Mutating a minibinder against a Chitinophaga DUF4279 protein

The surface covered by the binder combines exposed strands, a loop rich in arginine, an aromatic patch bordered by glutamates, and the tail of the chain. It belongs to a DUF4279 domain-containing protein from Chitinophaga. All structures and outcomes here are computed, and none has been checked by experiment.

Target: MPCNLRITGKDFDISSFLSGTELLVVKTGSKGEPRSPLRPNGEKLPYTFLTIETSRAEFGDFDTQVKDTIVYFQMHREQLLQIKETKGIDQVSLDFGIESSEDQFSQQIFLPVELIGLAAELGISIQISIYRGEYH

Starting binder: MKIPIDEEQLEDILEAALPDLPESQLDYLEYLIRKALKKGRLDTIMKVRFGDIEVDLKVFREGDGYFVDIDVRRVR

This is the structural model for those sequences.
Amino acid sequence: MPCNLRITGKDFDISSFLSGTELLVVKTGSKGEPRSPLRPNGEKLPYTFLTIETSRAEFGDFDTQVKDTIVYFQMHREQLLQIKETKGIDQVSLDFGIESSEDQFSQQIFLPVELIGLAAELGISIQISIYRGEYH
Amino acid sequence: MKIPIDEEQLEDILEAALPDLPESQLDYLEYLIRKALKKGRLDTIMKVRFGDIEVDLKVFREGDGYFVDIDVRRVR
Repeated sequence: MPCNLRITGKDFDISSFLSGTELLVVKTGSKGEPRSPLRPNGEKLPYTFLTIETSRAEFGDFDTQVKDTIVYFQMHREQLLQIKETKGIDQVSLDFGIESSEDQFSQQIFLPVELIGLAAELGISIQISIYRGEYH
Repeated sequence: MKIPIDEEQLEDILEAALPDLPESQLDYLEYLIRKALKKGRLDTIMKVRFGDIEVDLKVFREGDGYFVDIDVRRVR
């Protein structure tokens, strides 16, 4: 899914952070474990991470990703405020995944002040990832 | 490389096959593969550029199963 909140840290204790939460965790990984369980001798994770889905909207629907994320941050504000109180968290970013189209002159990205204010309060950086696929 | 499409393991299979790509780029490739299956868009090459890397994806049917052929190359 293209719209995810990712929390990472070298000394991040996921179990302690998630205790008693209702956050929609979609993926976790622990420092020192293989990045992929299918490659046990491959690359090891350099830090622990937690991925939370803030929207189920697809790559083509940025507006819904934003609206859903605002609601998600408001609904879980008290739990997400714990990010600032959690030792071992090194980085917190919200990634919006957007598919651009060959048929468009331009594509405008609008971030409502409401989202910006919530992200700043929670200590969350905003990342926008723009992808383009071509068919042959 | 030819990879069987297993809906429960597709993310893990892509991550193992393309260990140099960050999770966000793998998520987009997964999205393209799933969209191709949903729309029945088979045997068509989908090209994706990630900086100086180009990825070609082709979803196809072989027997009773679906597969993706992935080719990765550096471009300049």

The 76-residue binder rests its first helix against the target's Lys27 and the loop from Arg35 to Arg39. Its second helix meets the target's Arg6, Phe59, Glu99 and Tyr131, and its second strand pairs with the target's tail at Glu134 and His136. Each mutant is made from the current lead, the best design so far, and compared with it.

1. The binder's Lys35 is changed to Arg, and the predicted outcome is essentially no change in affinity. Arginine keeps the salt bridge to the target's Glu99 and adds a hydrogen bond to its Tyr135, while the binder's Tyr31 loses its hydrogen bond to Glu99. These changes may offset each other. The starting design remains the current lead.

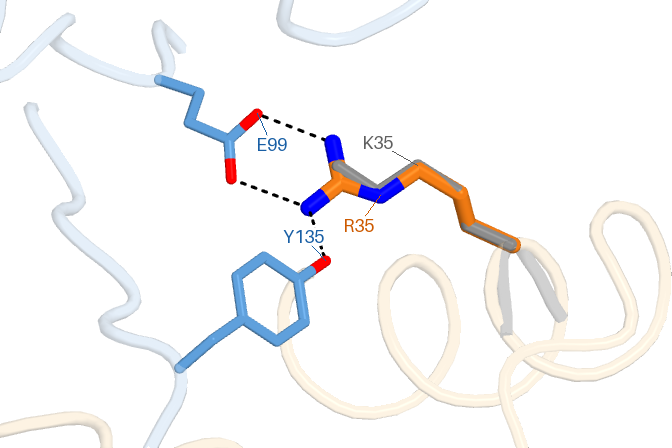
Binder Lys35 to Arg near the target's Glu99 and Tyr135, with the old side chain gray, the new one orange and target residues blue. Each close-up shows one of several predicted models, with close polar atoms joined by dashes; some don't hold up in repeat predictions, and the text doesn't count them.

2. If Glu11 to Phe is engineered into the first helix, the target is expected to find the binder a tighter partner. A salt bridge to the target's Lys27 gives way to a glancing contact, which hardly explains the gain. The benefit may come from resettling nearby: binder Ala16 now packs against target Leu38, and binder Glu23 against target Lys27 and Phe49, although binder residues 12 and 13 lose packing. This mutant becomes the current lead.

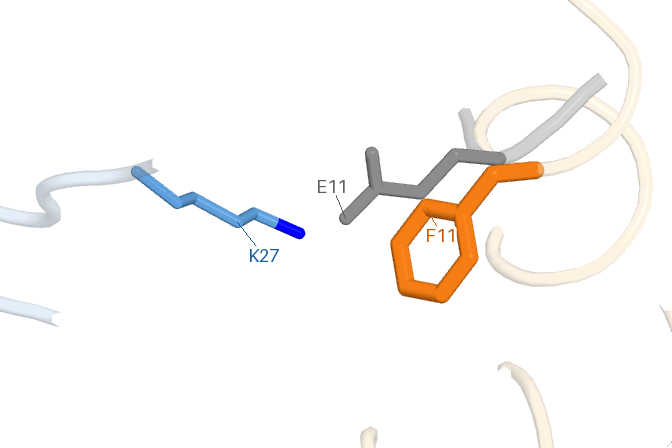
Binder Glu11 to Phe beside the target's Lys27.

3. Think of Ser24 to Gly together with Met46 to Val as a predicted upgrade to binding. In the second helix, glycine gives up serine's side-chain hydrogen bond to the target's Tyr131 but retains the backbone one. Valine, a branched residue well suited to strands, keeps methionine's contact with the target's Tyr135 and adds Gly133. Smaller side chains may allow a closer fit, but neither mutation can be credited alone. Both are carried forward.

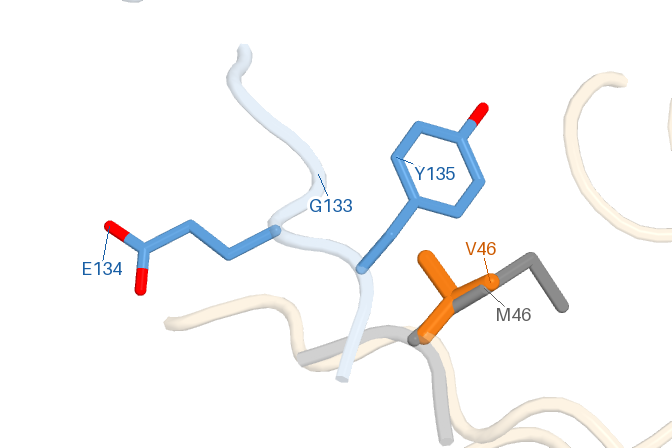
Binder Met46 to Val beside the target's Gly133, Glu134 and Tyr135.

4. Ala16 to Tyr in the binder's first helix is predicted to weaken binding. Like alanine, tyrosine lies against the target's Leu38 and Arg39 and makes a backbone hydrogen bond to the latter. Elsewhere, packing is lost between binder Glu15 and target Arg35, and between binder Glu23 and target Phe49. The ring finds no new partner and may disturb its neighbours, so alanine stays.

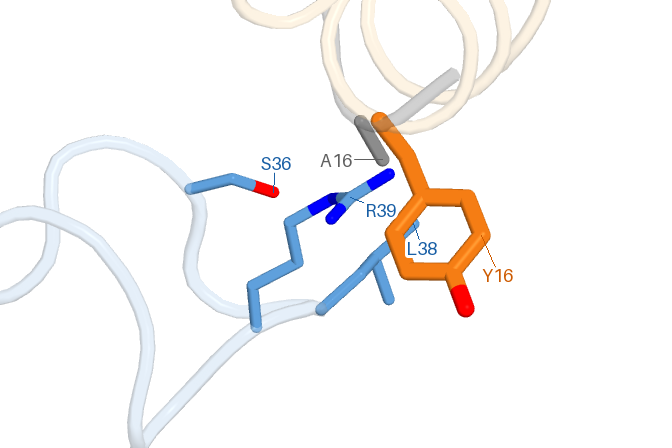
Binder Ala16 to Tyr near the target's Ser36, Leu38 and Arg39.

5. Pro19 to Tyr is set against the current lead, and the predicted advantage goes to the lead by a wide margin. Proline, in the loop between the helices, touches the target's Arg39 and forms a backbone hydrogen bond to its Arg35. The mutant cannot be placed reliably on the target, so its contacts are unknown. Proline's rigid ring may help shape this turn, and it is retained.

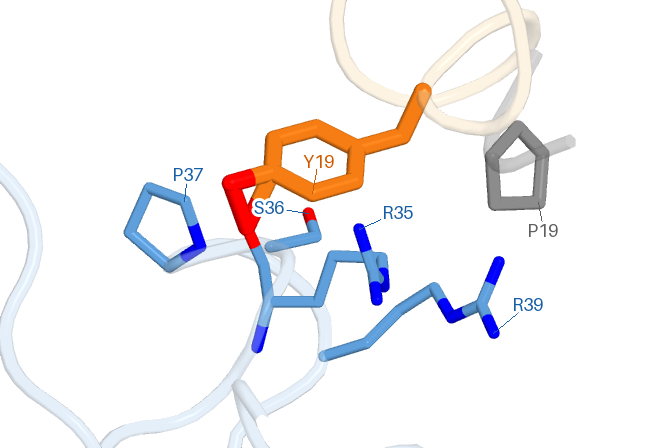
Binder Pro19 to Tyr near the target's Arg35, Ser36, Pro37 and Arg39.

6. As far as predicted binding goes, Tyr31 to Phe combined with Leu32 to Gly is strongly detrimental. Phenylalanine still packs against the target's Glu58 and Phe59 but loses tyrosine's packing and hydrogen bond with Glu99. Glycine removes leucine's light touch on that glutamate and may destabilize the second helix. The two effects cannot be separated, and both mutations are dropped.

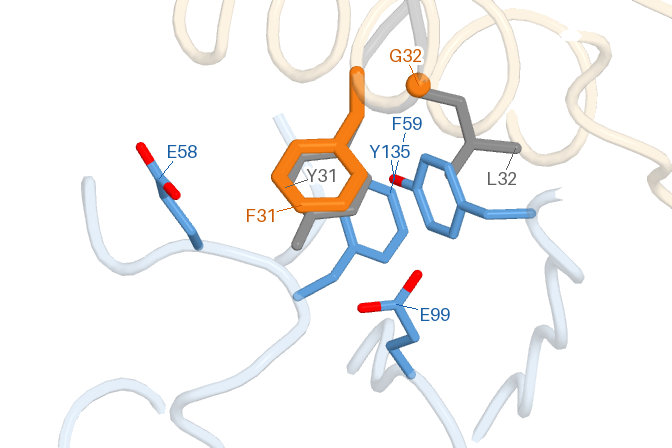
Binder Tyr31 to Phe and Leu32 to Gly near the target's Glu58, Phe59, Glu99 and Tyr135.

7. For Glu15 to Tyr with Tyr28 to Asn, the predicted outcome is a large loss of affinity. Position 15 trades salt bridges with the target's Lys27 and Arg35 for a hydrogen bond to its Glu43. Asparagine at 28 hydrogen-bonds to the target's Arg6, Asp95 and Tyr131, but abandons Glu99, Arg132 and Gly133. The binder shifts, losing several contacts with the arginine-rich loop. The new polar contacts apparently cannot compensate, and the lead stands.

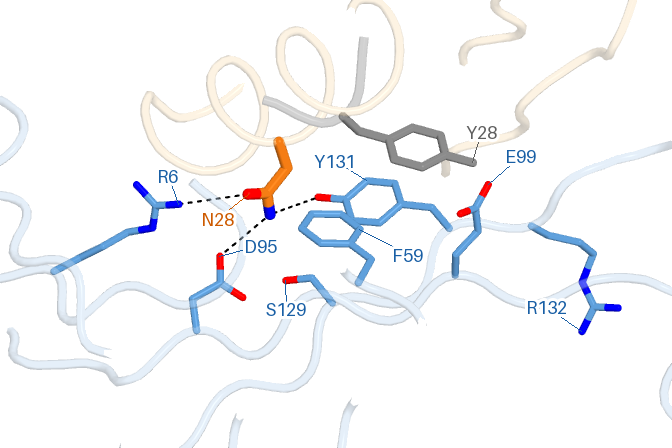
Binder Tyr28 to Asn among target residues including Arg6, Phe59, Asp95, Glu99 and Tyr131.

8. If Lys35 to Arg is engineered into the current lead, which now carries Phe11, Gly24 and Val46, the target is expected to find it a tighter partner. The salt bridge to the target's Glu99 persists. Farther off, binder Glu23 leaves target Phe49 to pack against and hydrogen-bond with target Thr51. The local contacts do not explain why the result differs from mutant 1, but the surrounding sequence appears to matter. Arg35 joins the lead.

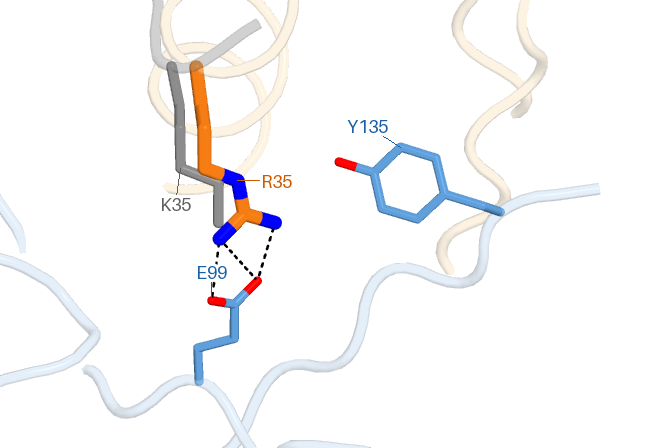
Binder Lys35 to Arg near the target's Glu99 and Tyr135.

9. Think of Pro19 to Tyr plus Val46 to Lys as a severe downgrade to predicted binding. Tyrosine lies against the target's Arg35 and Ser36 without proline's backbone hydrogen bond. Lysine leaves the target's Gly133 and Tyr135 and only brushes His136. The binder moves, and its first helix loses contacts with the target's Lys27. Mutant 5 suggests that Tyr19 could account for the damage, leaving lysine's share uncertain. Neither is kept.

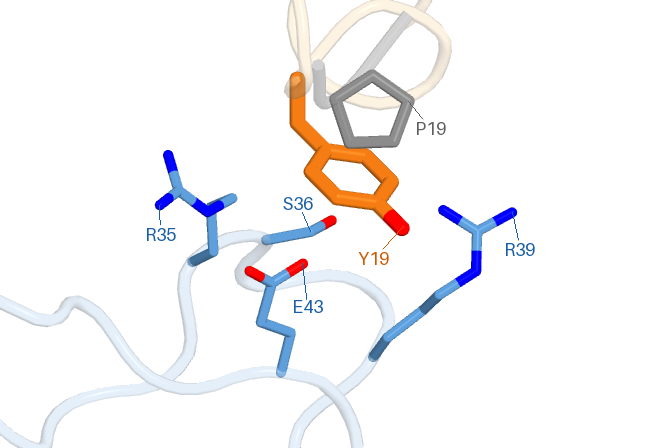
Binder Pro19 to Tyr near the target's Arg35, Ser36, Arg39 and Glu43.

10. Tyr28 to Phe in the binder is predicted to weaken binding. The ring still packs against the target's Phe59, Glu99, Tyr131 and Arg132, but the hydrogen bonds to Glu99 and the backbone of Gly133 disappear. Since the mutation removes only a hydroxyl, that group probably helps secure the ring in this partly polar site. Tyrosine stays.

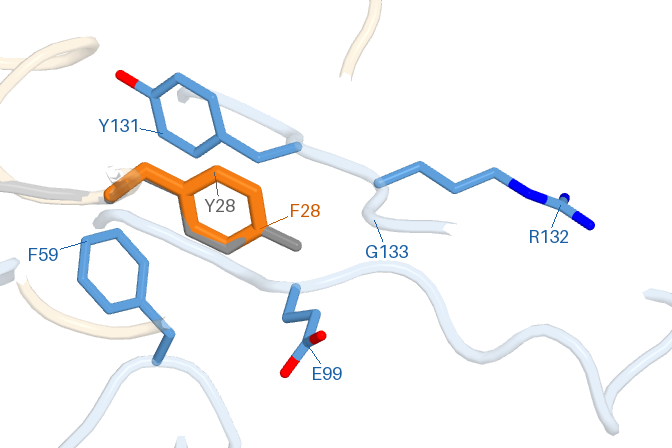
Binder Tyr28 to Phe among the target's Phe59, Glu99, Tyr131, Arg132 and Gly133.

11. Ile45 to Thr against the current lead is a tie in predicted binding. This strand residue pairs with the target's His136 through the backbone, which threonine does equally well. Both side chains are branched and suit a strand, which may explain the tolerance. The lead keeps isoleucine.

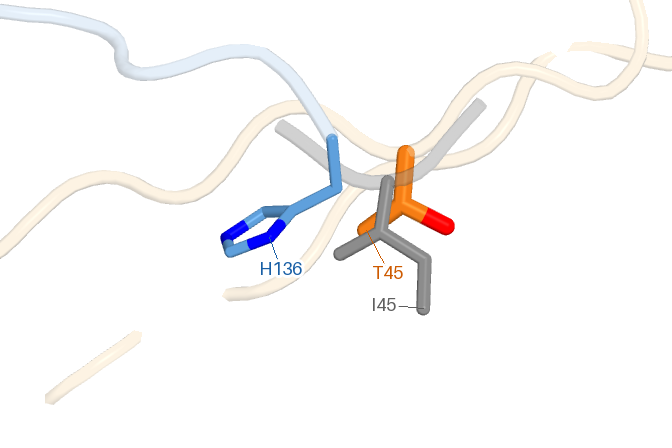
Binder Ile45 to Thr beside the target's His136.

12. As far as predicted binding goes, Pro22 to Glu with Leu32 to Thr is about neutral. Proline, just before the second helix, only grazes the target's Arg35, and leucine only grazes its Glu99 and Gly133. Neither replacement makes a lasting contact. Binder Glu15 also loses its salt bridge to target Arg35 without evident net cost. Both mutated positions seem peripheral, and the lead is unchanged.

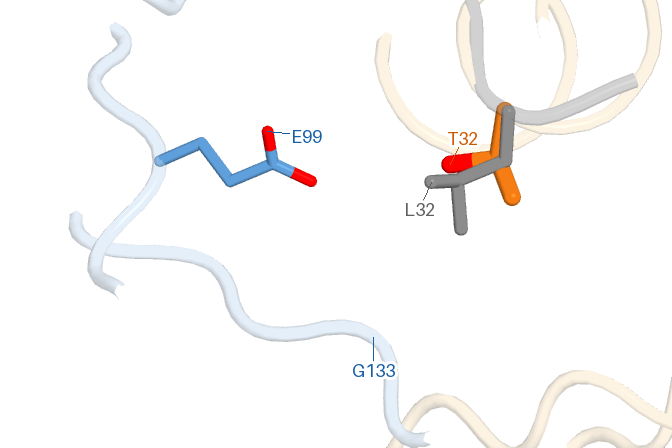
Binder Leu32 to Thr near the target's Glu99 and Gly133.

13. For Leu32 to Val, the predicted outcome is little change in affinity. The shorter side chain falls away from the target's Glu99 and Gly133, and binder Tyr31 loses its hydrogen bond to Glu99. That bond is therefore unlikely to explain the large loss in mutant 6 by itself. Leucine is retained.

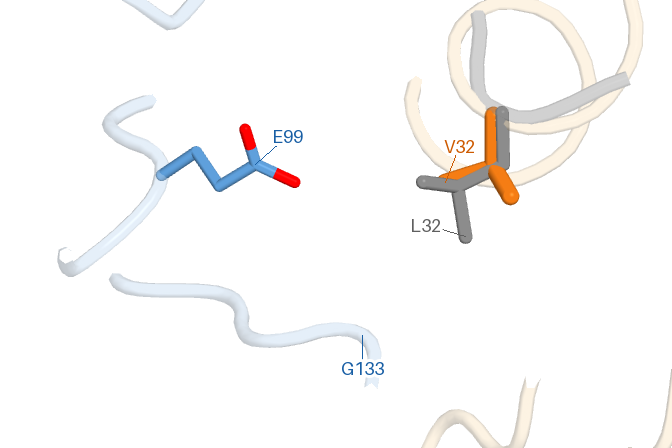
Binder Leu32 to Val near the target's Glu99 and Gly133.

14. If Asp12 to Lys is engineered into the first helix, the target is expected to find the binder a looser partner. Aspartate lightly touches the target's Lys27, Ser36 and Leu38, whereas lysine brushes only Leu38. Binder Phe11, Glu15 and Glu23 also lose packing. A positive charge is plausibly unwelcome near the target's Lys27 and arginine-rich loop, and aspartate stays.

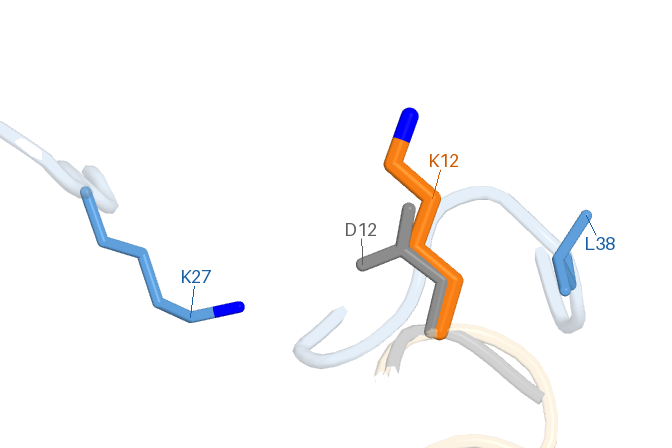
Binder Asp12 to Lys near the target's Lys27 and Leu38.

15. Think of Glu23 to Gln as a predicted downgrade to binding. Glutamate, in the second helix, forms a salt bridge with the target's Arg6 and a hydrogen bond with Thr51, and packs against these residues and Lys27. Glutamine keeps only a hydrogen bond to Arg6. Because the side chains are nearly the same size, the missing charge is the likely cause. The mutation is dropped.

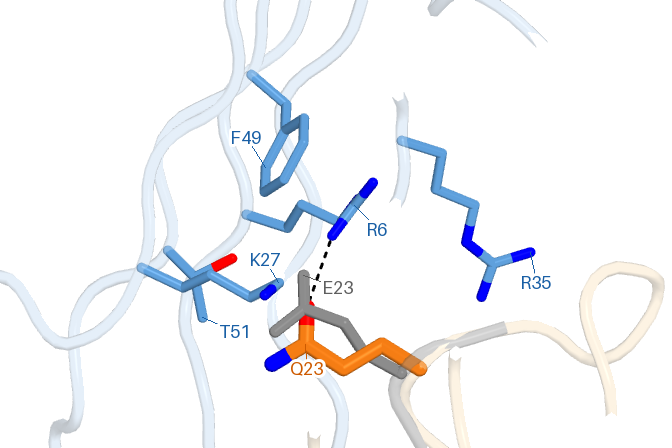
Binder Glu23 to Gln among the target's Arg6, Lys27, Arg35, Phe49 and Thr51.

16. Tyr28 to Met in the binder is predicted to weaken binding greatly. No dependable binding arrangement emerges for this mutant. Methionine has neither the ring that lies against the target's Phe59 and Tyr131 nor the hydroxyl that reaches Glu99 and Gly133. The larger loss than with phenylalanine suggests that the ring matters in its own right. Tyrosine is retained.

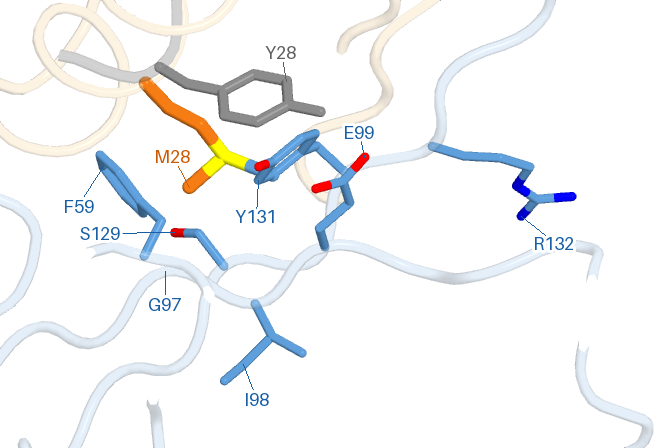
Binder Tyr28 to Met among target residues including Phe59, Glu99, Tyr131 and Arg132.

The best design overall is mutant 8, which carries Glu11 to Phe, Ser24 to Gly, Met46 to Val and Lys35 to Arg. Its interface is modelled with confidence, and its predicted binding is far better than that of the starting design.

Final binder: MKIPIDEEQLFDILEAALPDLPEGQLDYLEYLIRRALKKGRLDTIVKVRFGDIEVDLKVFREGDGYFVDIDVRRVR

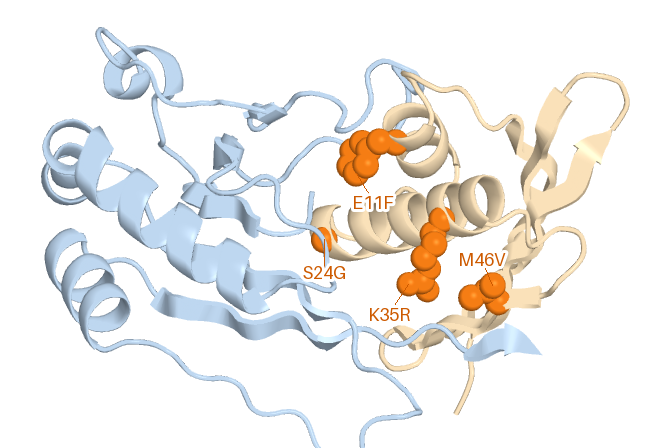
The final complex, with the target pale blue, the binder pale orange and side chains that differ from the start shown as orange spheres.

Against this target, the predictions favor a tyrosine at binder position 28, offering a ring to the target's Phe59 and Tyr131 and a hydroxyl to its Glu99 and Gly133. They favor acidic residues at 12 and 23, facing the basic region around the target's Arg6 and Lys27, with a small residue at 16 and proline at 19 against the target's loop. Phe11, the Gly24 and Val46 pair and, in that setting, Arg35 each improve predicted binding. The binder's strand pairs with the target's tail through its backbone, and positions 22, 32 and 45 tolerate the modest changes tried. The predictions argue against tyrosine at 16 or 19, a positive charge at 12, loss of charge at 23 and removal of the ring or hydroxyl at 28. Binder Glu15 and Tyr31 are prudent to keep, as is avoiding glycine at 32 and lysine at 46, although the evidence for these comes only from double mutants.